Client: The target is a PilZ domain-containing protein, and the site lies mostly along its beta strands.

Target sequence: MDDELRRARVPQGAQASFADVRVGVMRIGVGAGRALAQIAVRSPRGEDVLRVDLGDAIDLHGAGMLHVDDVEGEPGTSAGVVTFTFHPA

Starting antibody Fv: VH: EVQLVQSGAEVKKPGESLKISCKGSGYNFNFRKTGWVRQMPGKGLEWMGIILAFYGVTRYSPSFQGQVTISADKSITTAYLQWSSLKASDTAMYYCARKGISSSGGALDLWGQGTLVTVSS VL: DIVMTQTPLSSPVTLGQPASISCRSSQSVRDVFGKDYLSWLQQRPGQPPRLLIYEGSNRASGVPDRFSGSGAGTDFTLKISRVEAEDVGVYYCMQTLYRPPTFGGGTKVEIK

Predicted structure:
């Protein structure tokens, strides 16, 4: 039995690991009434740079699904945080 | 194969309820957003709303908020569009479509075949 | 809501000749990272819409290279280099940056 889904708050400039996949939050930008994030996804199987919005879910190179629970940012700053929940395969 | 399959055409009277379905297969339906699009006879496309089935989270276009209910049953990878009381003006083709993720700019990259709903006295 | 204006409304073309469709948005559909949230859909007679172009210029899988998209921000163009009989239908642009997403009014391409 899995104990729980992995949940992480990842500030801009930081990273977290989910299984063998590393996820870094590169930038958070505010526009069109919401915050959007650019993330880097790296594993032994490859690397991608993706843009994500609240409610997006991403396949982490077959390791599972990563849901974007929230994207928090402020206009004109590099501060911010993305909250993820990881659902292992 | 990757597909969205919708329920069959409906002929209804004003005031009746209706629930149409959209079943996704060949991909991880529960973690992809599924949207509903209306096309009135001879008219263009209109965005109605969207659902992420795994969480049951919905968002509606303001024009359709309160007019329809979007829901899903993740155990059978199916999204629904529902009316509690149909009007003649609900006569249209209804499509479901899969919303792309970040690298597609959120484009609708997979479409169901459509469900024709006819509401007449 | 963001208004998407397509021109022309109807484009009768001779088989084998080019077609060009314009889409203009009331506000820029370019995100803070410089990407355009603009797609083009094709709806052949009696069929559901089909994705042709995403992010302004990228062809979707299986779309012939005679289809190309260009433009940025508020002004976008879909071109068909040599129109074939199977290209008859209505073409829609769509923006997905602002909520709600909105479609252009459509451009009908037909053979003369």
């Amino acid at each position: 039995m899995d104990d729980e889904l992995r949940r992480a708050r990842v500030p801009q400039g930081a990273q977290a690991s989910f299984a063998d996949v590393r996820v870094g939050v590169m930038r958070i930008g505010v526009g069109a009434g919401r915050a959007l994030a650019q993330i880097a996804v790296r594993s032994p199987r490859g690397e991608d740079v993706l843009r994500v919005d609240l409610g997006d879910a991403i396949d982490l190179h077959g390791a599972g699904m990563l849901h974007v629970d929230d994207v928090e940012g402020e206009p004109g700053t590099s501060a911010g945080v993305v909250t993820f929940t990881f659902h292992p395969a | 194969e990757v597909q969205l399959v919708q329920s069959g055409a409906e002929v209804k009277k004003p005031g009746e309820s209706l629930k149409i379905s959209c079943k996704g297969s060949g991909y991880n339906f529960n973690f992809r957003k599924t949207g509903w699009v209306r096309q009135m006879p001879g008219k263009g496309l209109e965005w109605m709303g969207i659902i992420l089935a795994f969480y049951g989270v919905t968002r509606y276009s303001p024009s359709f908020q309160g007019q329809v209910t979007i829901s899903a049953d993740k155990s059978i990878t199916t999204a629904y569009l529902q009316w509690s009381s149909l009007k003649a003006s609900d006569t249209a083709m209804y499509y479901c479509a899969r919303k792309g993720i970040s690298s597609s700019g959120g484009a609708l990259d997979l479409w169901g075949q459509g469900t024709l709903v006819t509401v007449s006295s | 809501d963001i208004v998407m204006t397509q021109t022309p409304l109807s484009s009768p073309v001779t088989l084998g000749q080019p077609a060009s469709i314009s889409c203009r948005s009331s506000q820029s559909v370019r995100d803070v990272f410089g990407k355009d949230y603009l797609s083009w859909l094709q709806q052949r007679p009696g069929q559901p819409p089909r994705l042709l172009i995403y992010e302004g210029s990228n062809r979707a899988s299986g779309v012939p290279d005679r289809f190309s998209g260009s433009g940025a921000g508020t002004d976008f163009t879909l071109k068909i280099s040599r129109v074939e009989a199977e290209d008859v239908g209505v073409y829609y642009c769509m923006q997905t940056l602002y909520r709600p997403p909105t479609f252009g009014g459509g451009t009908k391409v037909e053979i003369k």

Consultant: None of these binders has been made or assayed; structures and outcomes alike are computed. H: and L: mark the binder's heavy and light chains, target residues have no prefix, and numbering runs sequentially along each chain. The parent is the best design so far.

Client: H:G105 in CDR-H3 grazes R51. Does the H:G105Y candidate outperform the parent at binding?

Consultant: No, it is predicted to underperform badly, and no reliable binding arrangement emerges. Perhaps the loop needs glycine's flexibility or lacks room for a ring.

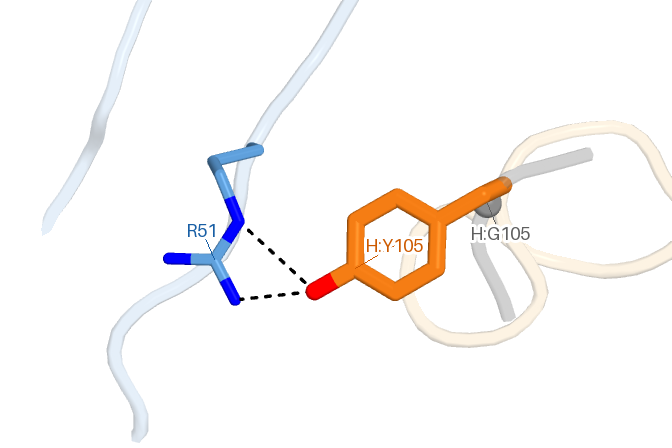
H:G105Y near R51, with the old side chain gray, the new one orange and target residues blue. Here and below, any dashes link polar atoms that lie close in one sampled model; the discussion ignores those that don't recur across predictions.

Client: H:K33 contacts L54 and G55 and pairs with D56, H:S102 hydrogen-bonds to R51, L:V32 touches G29 and V30, and L:K35 lies against R51. Do H:K33N, H:S102K, L:V32A and L:K35Y together make the association less stable?

Consultant: No, predicted stability is about the same, so the parent stays. H:K102 loses the R51 bonds and L:A32 reaches only G29. H:N33 bonds to the G55 backbone and H:K99 takes over D56, which may compensate.

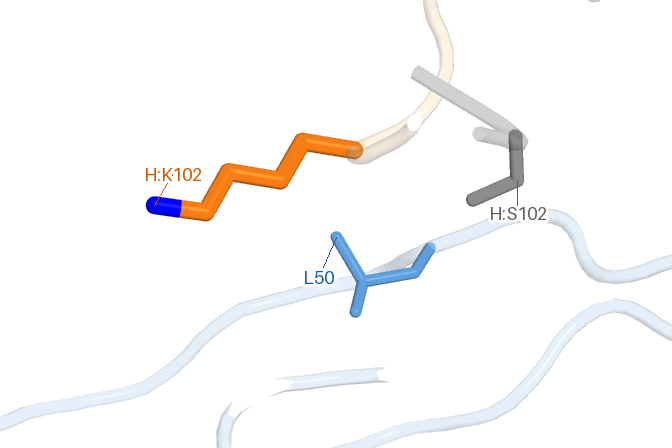
H:S102K beside L50, with the old binder overlaid on the new pose.

Client: Will the target be bound less tightly after H:S102G, at the serine that bonds to R51?

Consultant: Yes, far less tightly in the prediction. Glycine only brushes L50 and R51. Losing the hydrogen bonds without replacement probably hurts, and the loop may become floppier.

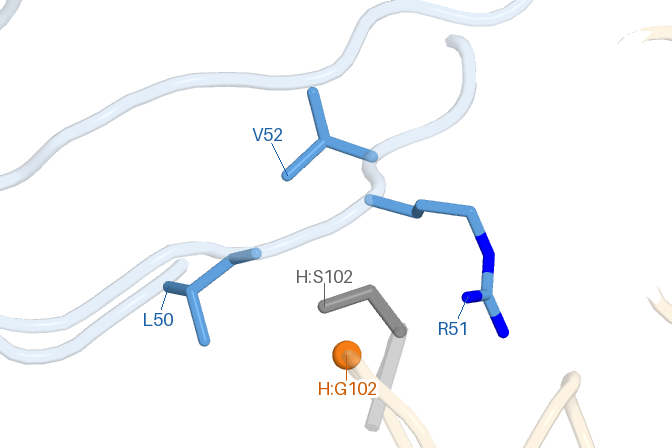
H:S102G with L50, R51 and V52.

Client: In CDR-H1, H:F31 rests on A57, M65 and H87, while H:K33 engages L54, G55 and D56. Can H:F31W with H:K33W be regarded as beneficial for engaging the target?

Consultant: Yes, the pair is predicted to be beneficial, and this candidate becomes the parent. H:W31 keeps the old contacts and adds H67, while H:W33 lies on G55 and bonds to its backbone. Broader rings plausibly cover more surface, though this candidate cannot separate their effects.

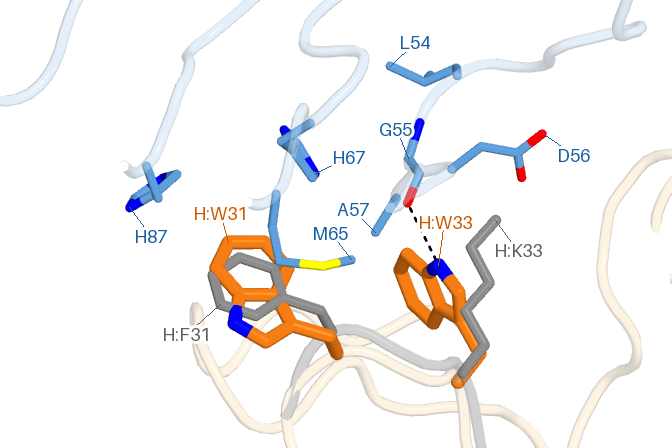
H:F31W and H:K33W with G55, D56, A57, M65, H67 and H87.

Client: H:S102 now bonds to both R51 and D56. Would H:S102R be expected to bind less well than the parent?

Consultant: Yes, weaker binding is predicted. Arginine leans on L50 and finds no polar partner in this setting, apparently a poor trade for serine's hydrogen bonds.

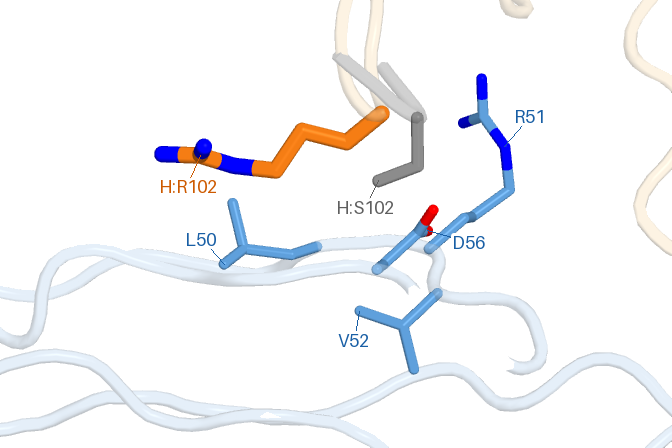
H:S102R with L50, R51, V52 and D56.

Client: L:F33 nestles among R27, L36, A37, Q38 and R51. L:K35 touches R51, L:E55 forms a salt bridge with it, and L:Y98 meets A32. Would a candidate with L:F33Q, L:K35W, L:E55Y and L:Y98E outcompete the parent?

Consultant: No, it is expected to lose heavily, and it cannot be placed on the target with confidence. Removing aromatic packing and a charge partner for R51 could explain that, but no single mutation can be blamed.

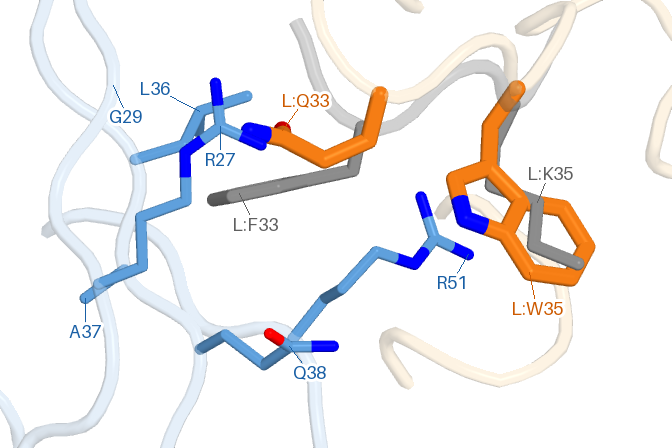
L:F33Q and L:K35W overlaid on the parent's pose, near R27, L36, Q38 and R51.

Client: H:Y55 contacts H67 and H87, H:S102 bonds to R51 and D56, L:F33 spans the patch around L36, and L:K35 touches R51. Does combining H:Y55G, H:S102N, L:F33L and L:K35L outperform the parent?

Consultant: No, it underperforms by a wide computed margin. H:G55 makes no lasting contact, H:N102 merely skims L50, and L:L33 reaches only R27 and G29, although L:L35 still meets R51. Losses on both chains probably add up.

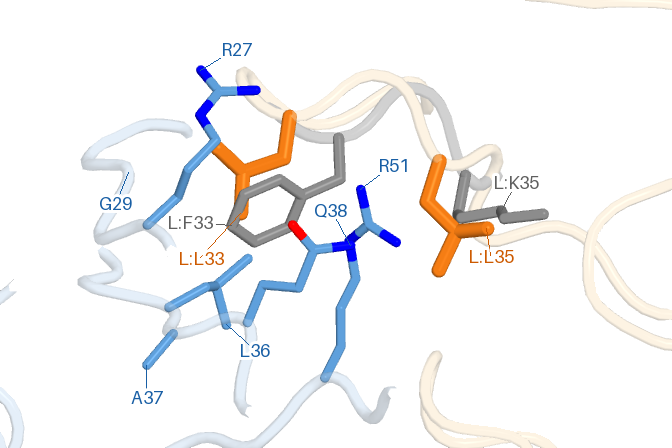
L:F33L and L:K35L with R27, G29, L36, Q38 and R51.

Client: H:W31 covers A57, M65, H67 and H87. Does H:W31S make the association less stable?

Consultant: Yes, it is predicted to become much less stable, with no dependable pose. Serine is presumably too small to span that patch of methionine and histidine side chains.

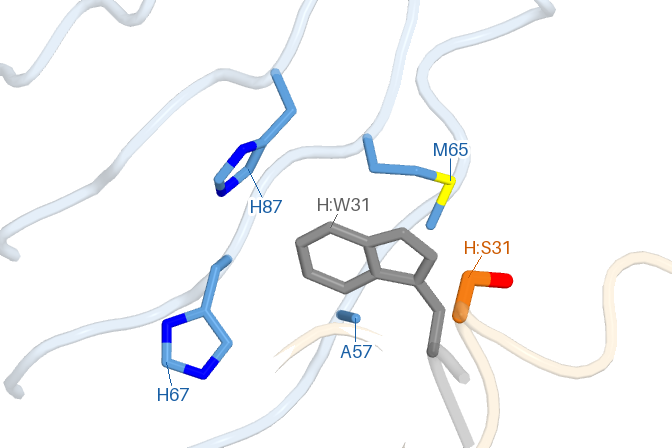
H:W31S with A57, M65, H67 and H87.

Client: Besides H:W31 on that patch, H:F54 touches H87, the H:S103 backbone bonds to R51, and L:V32 meets G29 and V30. Will the target be bound less tightly after H:W31T, H:F54H, H:S103E and L:V32Y?

Consultant: Yes, far less tightly by prediction, and the contacts are too uncertain to describe. Losing the large ring may be enough, as with serine, but the other mutations could contribute.

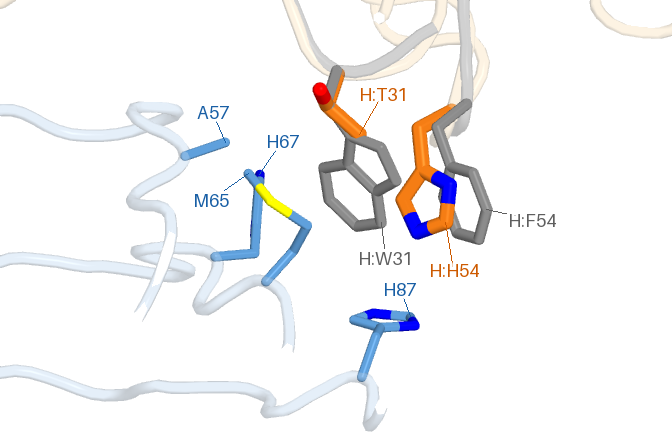
H:W31T and H:F54H overlaid on the parent's pose, by A57, M65, H67 and H87.

Client: H:G100 and L:G56 have no regular target partner, unlike H:W31 on its patch and L:K35 on R51. Can H:W31Y, H:G100E, L:K35E and L:G56A together be regarded as beneficial?

Consultant: No, they are modelled as detrimental. H:Y31 keeps H67 and hydrogen-bonds to H87 but gives up A57 and M65, a possible cause. H:E100 hardly reaches D56, and L:E35 touches R51 without forming a salt bridge.

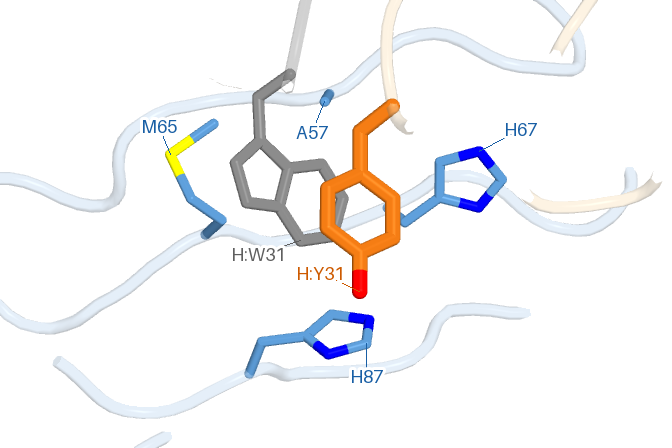
H:W31Y in the combined candidate, with A57, M65, H67 and H87.

Client: Would weaker binding be expected from H:W31Y alone, replacing the ring over A57, M65, H67 and H87?

Consultant: Yes, much weaker binding is predicted. Tyrosine retains only M65, and H:Y55 stops packing against H87, so being aromatic seems insufficient here. The contacts don't establish why tyrosine sits differently in the combined candidate.

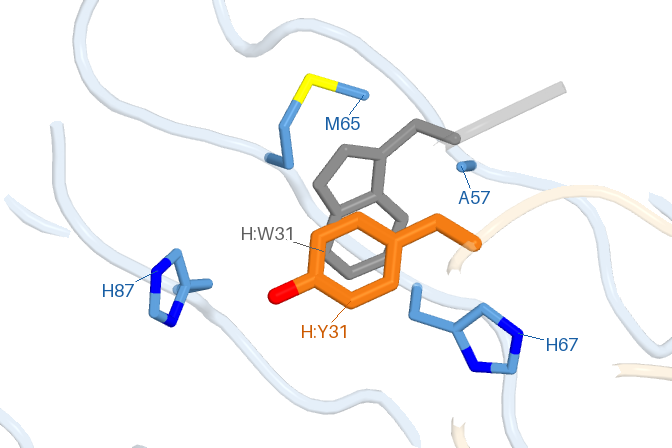
H:W31Y alone, with A57, M65, H67 and H87.

Client: L:V32 in CDR-L1 sits against G29 and V30. Would L:V32P outcompete the parent for the target?

Consultant: Yes, the prediction suggests it would, and it becomes the parent. Proline keeps those contacts and adds G31 and L36. Its compact ring likely suits a strand left open by glycines, and may also steady the loop.

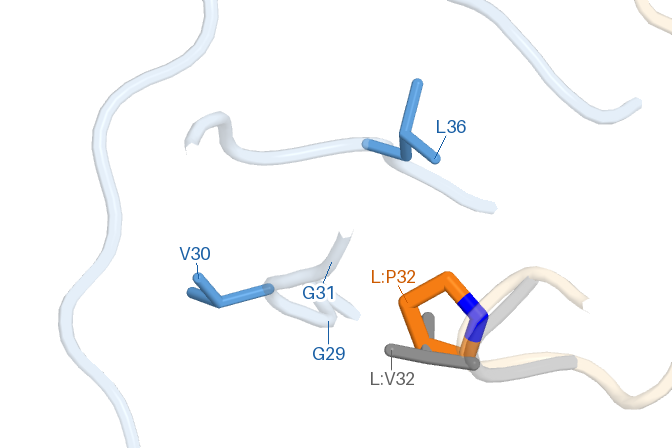
L:V32P with G29, V30, G31 and L36.

Client: H:W33 lies on G55 and bonds to its backbone. Does the reversion H:W33K outperform the parent?

Consultant: No, they are predicted to perform alike, and tryptophan stays. Lysine also bonds to the G55 backbone. This suggests H:F31W supplied most of the gain from the earlier tryptophan pair.

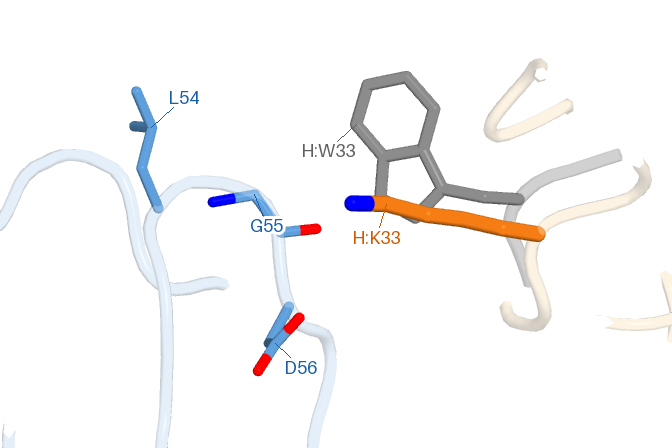
H:W33K with L54, G55 and D56.

Client: H:L52 grazes G55 and H67, H:V57 has no lasting contact, H:S102 bonds to R51 and D56, and L:Y37 bonds to R51. Do H:L52Q, H:V57L, H:S102R and L:Y37Q make the association less stable?

Consultant: No, the modelled association becomes more stable, and all four pass into the parent. H:Q52 hydrogen-bonds to H67 and the G55 backbone, while H:L57 brushes the same residues. H:R102 now pairs with D48 and bonds to the D59 backbone, and L:Q37 both bonds to and rests on R51. The added polar partners probably help, but the credit belongs to the group.

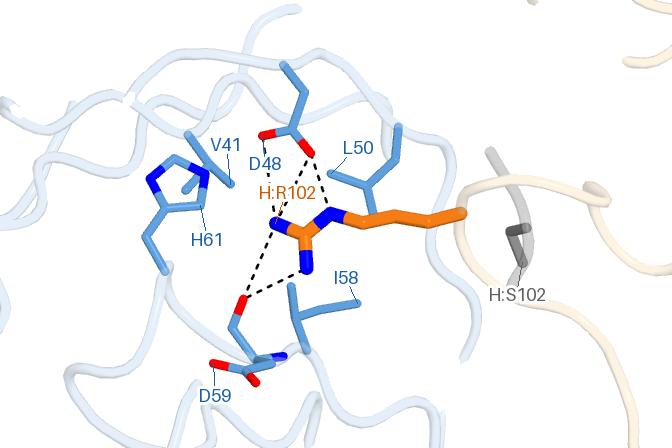
H:S102R near D48, L50, I58 and D59, with the old binder overlaid on the new pose.

Client: H:Y55 rests on H67 and bonds to H87. L:R99 pairs with D53 but lies against the like-charged R34. Will the target be bound less tightly after H:Y55T and L:R99Q?

Consultant: Yes, less tightly, as computed. Threonine scarcely reaches H67, glutamine loses steady contact, and H:R102 shifts away from D48. Those losses seem to outweigh any relief from repulsion.

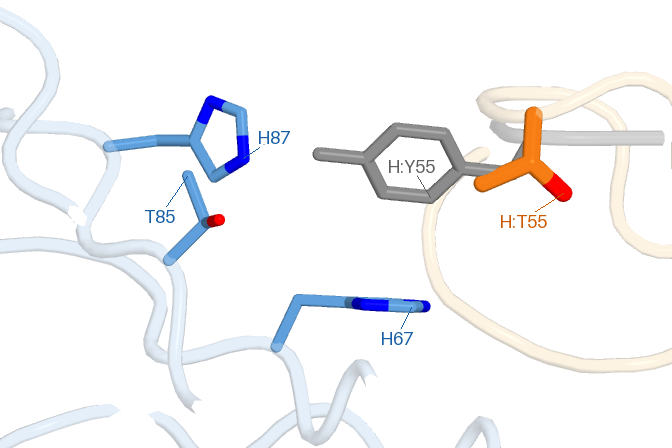
H:Y55T with H67, T85 and H87.

Client: H:R102 holds D48 and the D59 backbone. Can the reversion H:R102S be regarded as beneficial?

Consultant: No, it is predicted to be inconsequential, so arginine stays. Serine recovers its hydrogen bonds with R51 and touches L50. Either residue seems to serve when it finds polar partners, so the group's gain probably came from among the other three mutations.

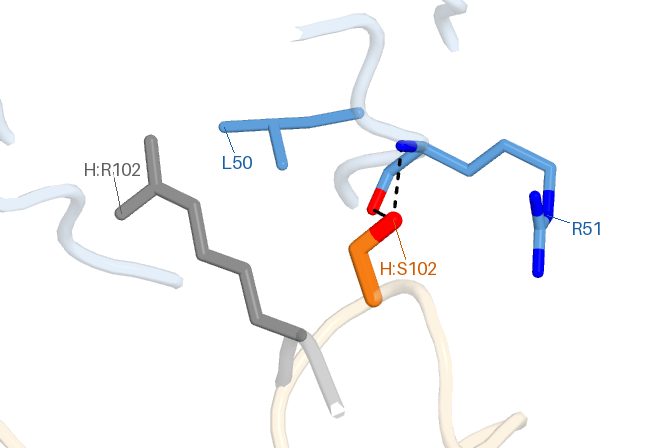
H:R102S near L50 and R51, with the old binder overlaid on the new pose.

Client: H:I101 lies against D56 and I58, and H:G106 just reaches R51. Would H:I101M with H:G106Q be expected to bind less well?

Consultant: No, comparable binding is predicted, and the parent is kept. Glutamine gains a hydrogen bond and packing with R51, while methionine loses I58. The effects may cancel.

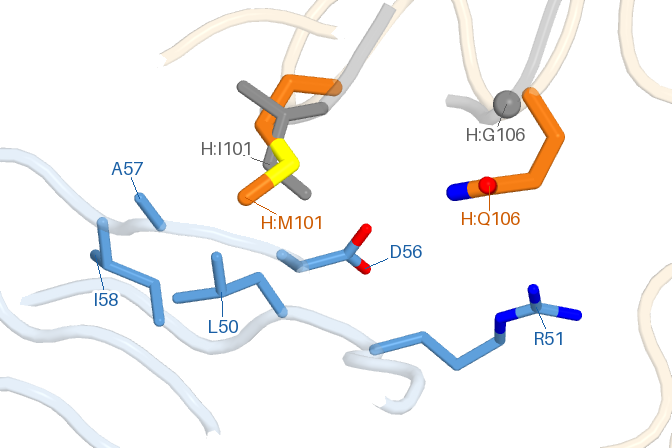
H:I101M and H:G106Q with R51, D56 and I58.

Client: L:L97 in CDR-L3 touches A32, and its backbone bonds to R34. Would L:L97Y outcompete the parent?

Consultant: Plausibly not; they look evenly matched in the prediction, so leucine stays. Tyrosine adds G31 and L36, but L:P32 loses those and V30. The two side chains appear to compete for one surface.

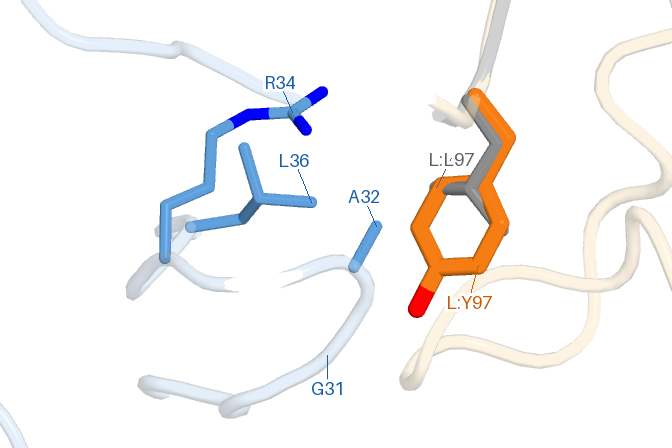
L:L97Y with G31, A32, R34 and L36.

Client: Which design comes out best overall?

Consultant: The one carrying H:F31W, H:K33W, H:L52Q, H:V57L, H:S102R, L:V32P and L:Y37Q. It is predicted to bind far better than the start, with a confidently modelled interface.

Its sequence: VH: EVQLVQSGAEVKKPGESLKISCKGSGYNFNWRWTGWVRQMPGKGLEWMGIIQAFYGLTRYSPSFQGQVTISADKSITTAYLQWSSLKASDTAMYYCARKGIRSSGGALDLWGQGTLVTVSS VL: DIVMTQTPLSSPVTLGQPASISCRSSQSVRDPFGKDQLSWLQQRPGQPPRLLIYEGSNRASGVPDRFSGSGAGTDFTLKISRVEAEDVGVYYCMQTLYRPPTFGGGTKVEIK

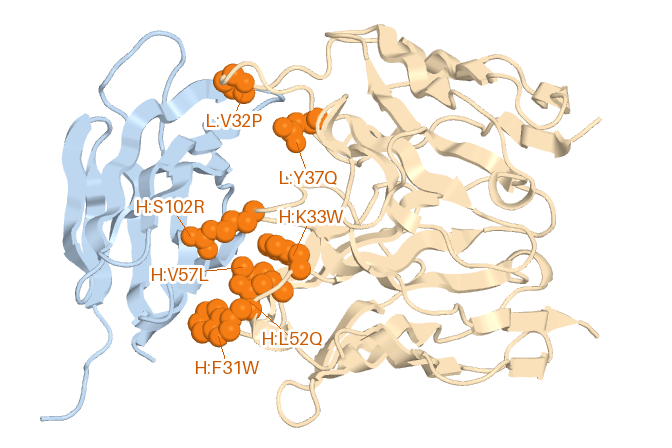
The final complex, with the target pale blue, the binder pale orange and side chains that differ from the start as orange spheres.

Client: What does this target want from a binder?

Consultant: The predictions most clearly favor tryptophan at H:31, spread over A57, M65, H67 and H87, and proline at L:32, against the G29 to G31 stretch and L36. On evidence from grouped mutations, they also favor keeping the aromatic H:Y55 by the histidines, L:F33 around L36 and Q38, and L:R99 paired with D53.

Polar sites appear to want matched partners: glutamine at H:52 for G55 and H67, L:Q37 and the acidic L:D31 for R51, and at H:102 either serine bonded to R51 or an arginine able to reach D48. H:33 accepts lysine or tryptophan, and L:97 leucine or tyrosine.

The predictions disfavor small residues or tyrosine at H:31, glycine at H:102, tyrosine at H:105, and stripping several aromatic contacts at once. New contacts that merely displace a neighbor's bring no expected gain.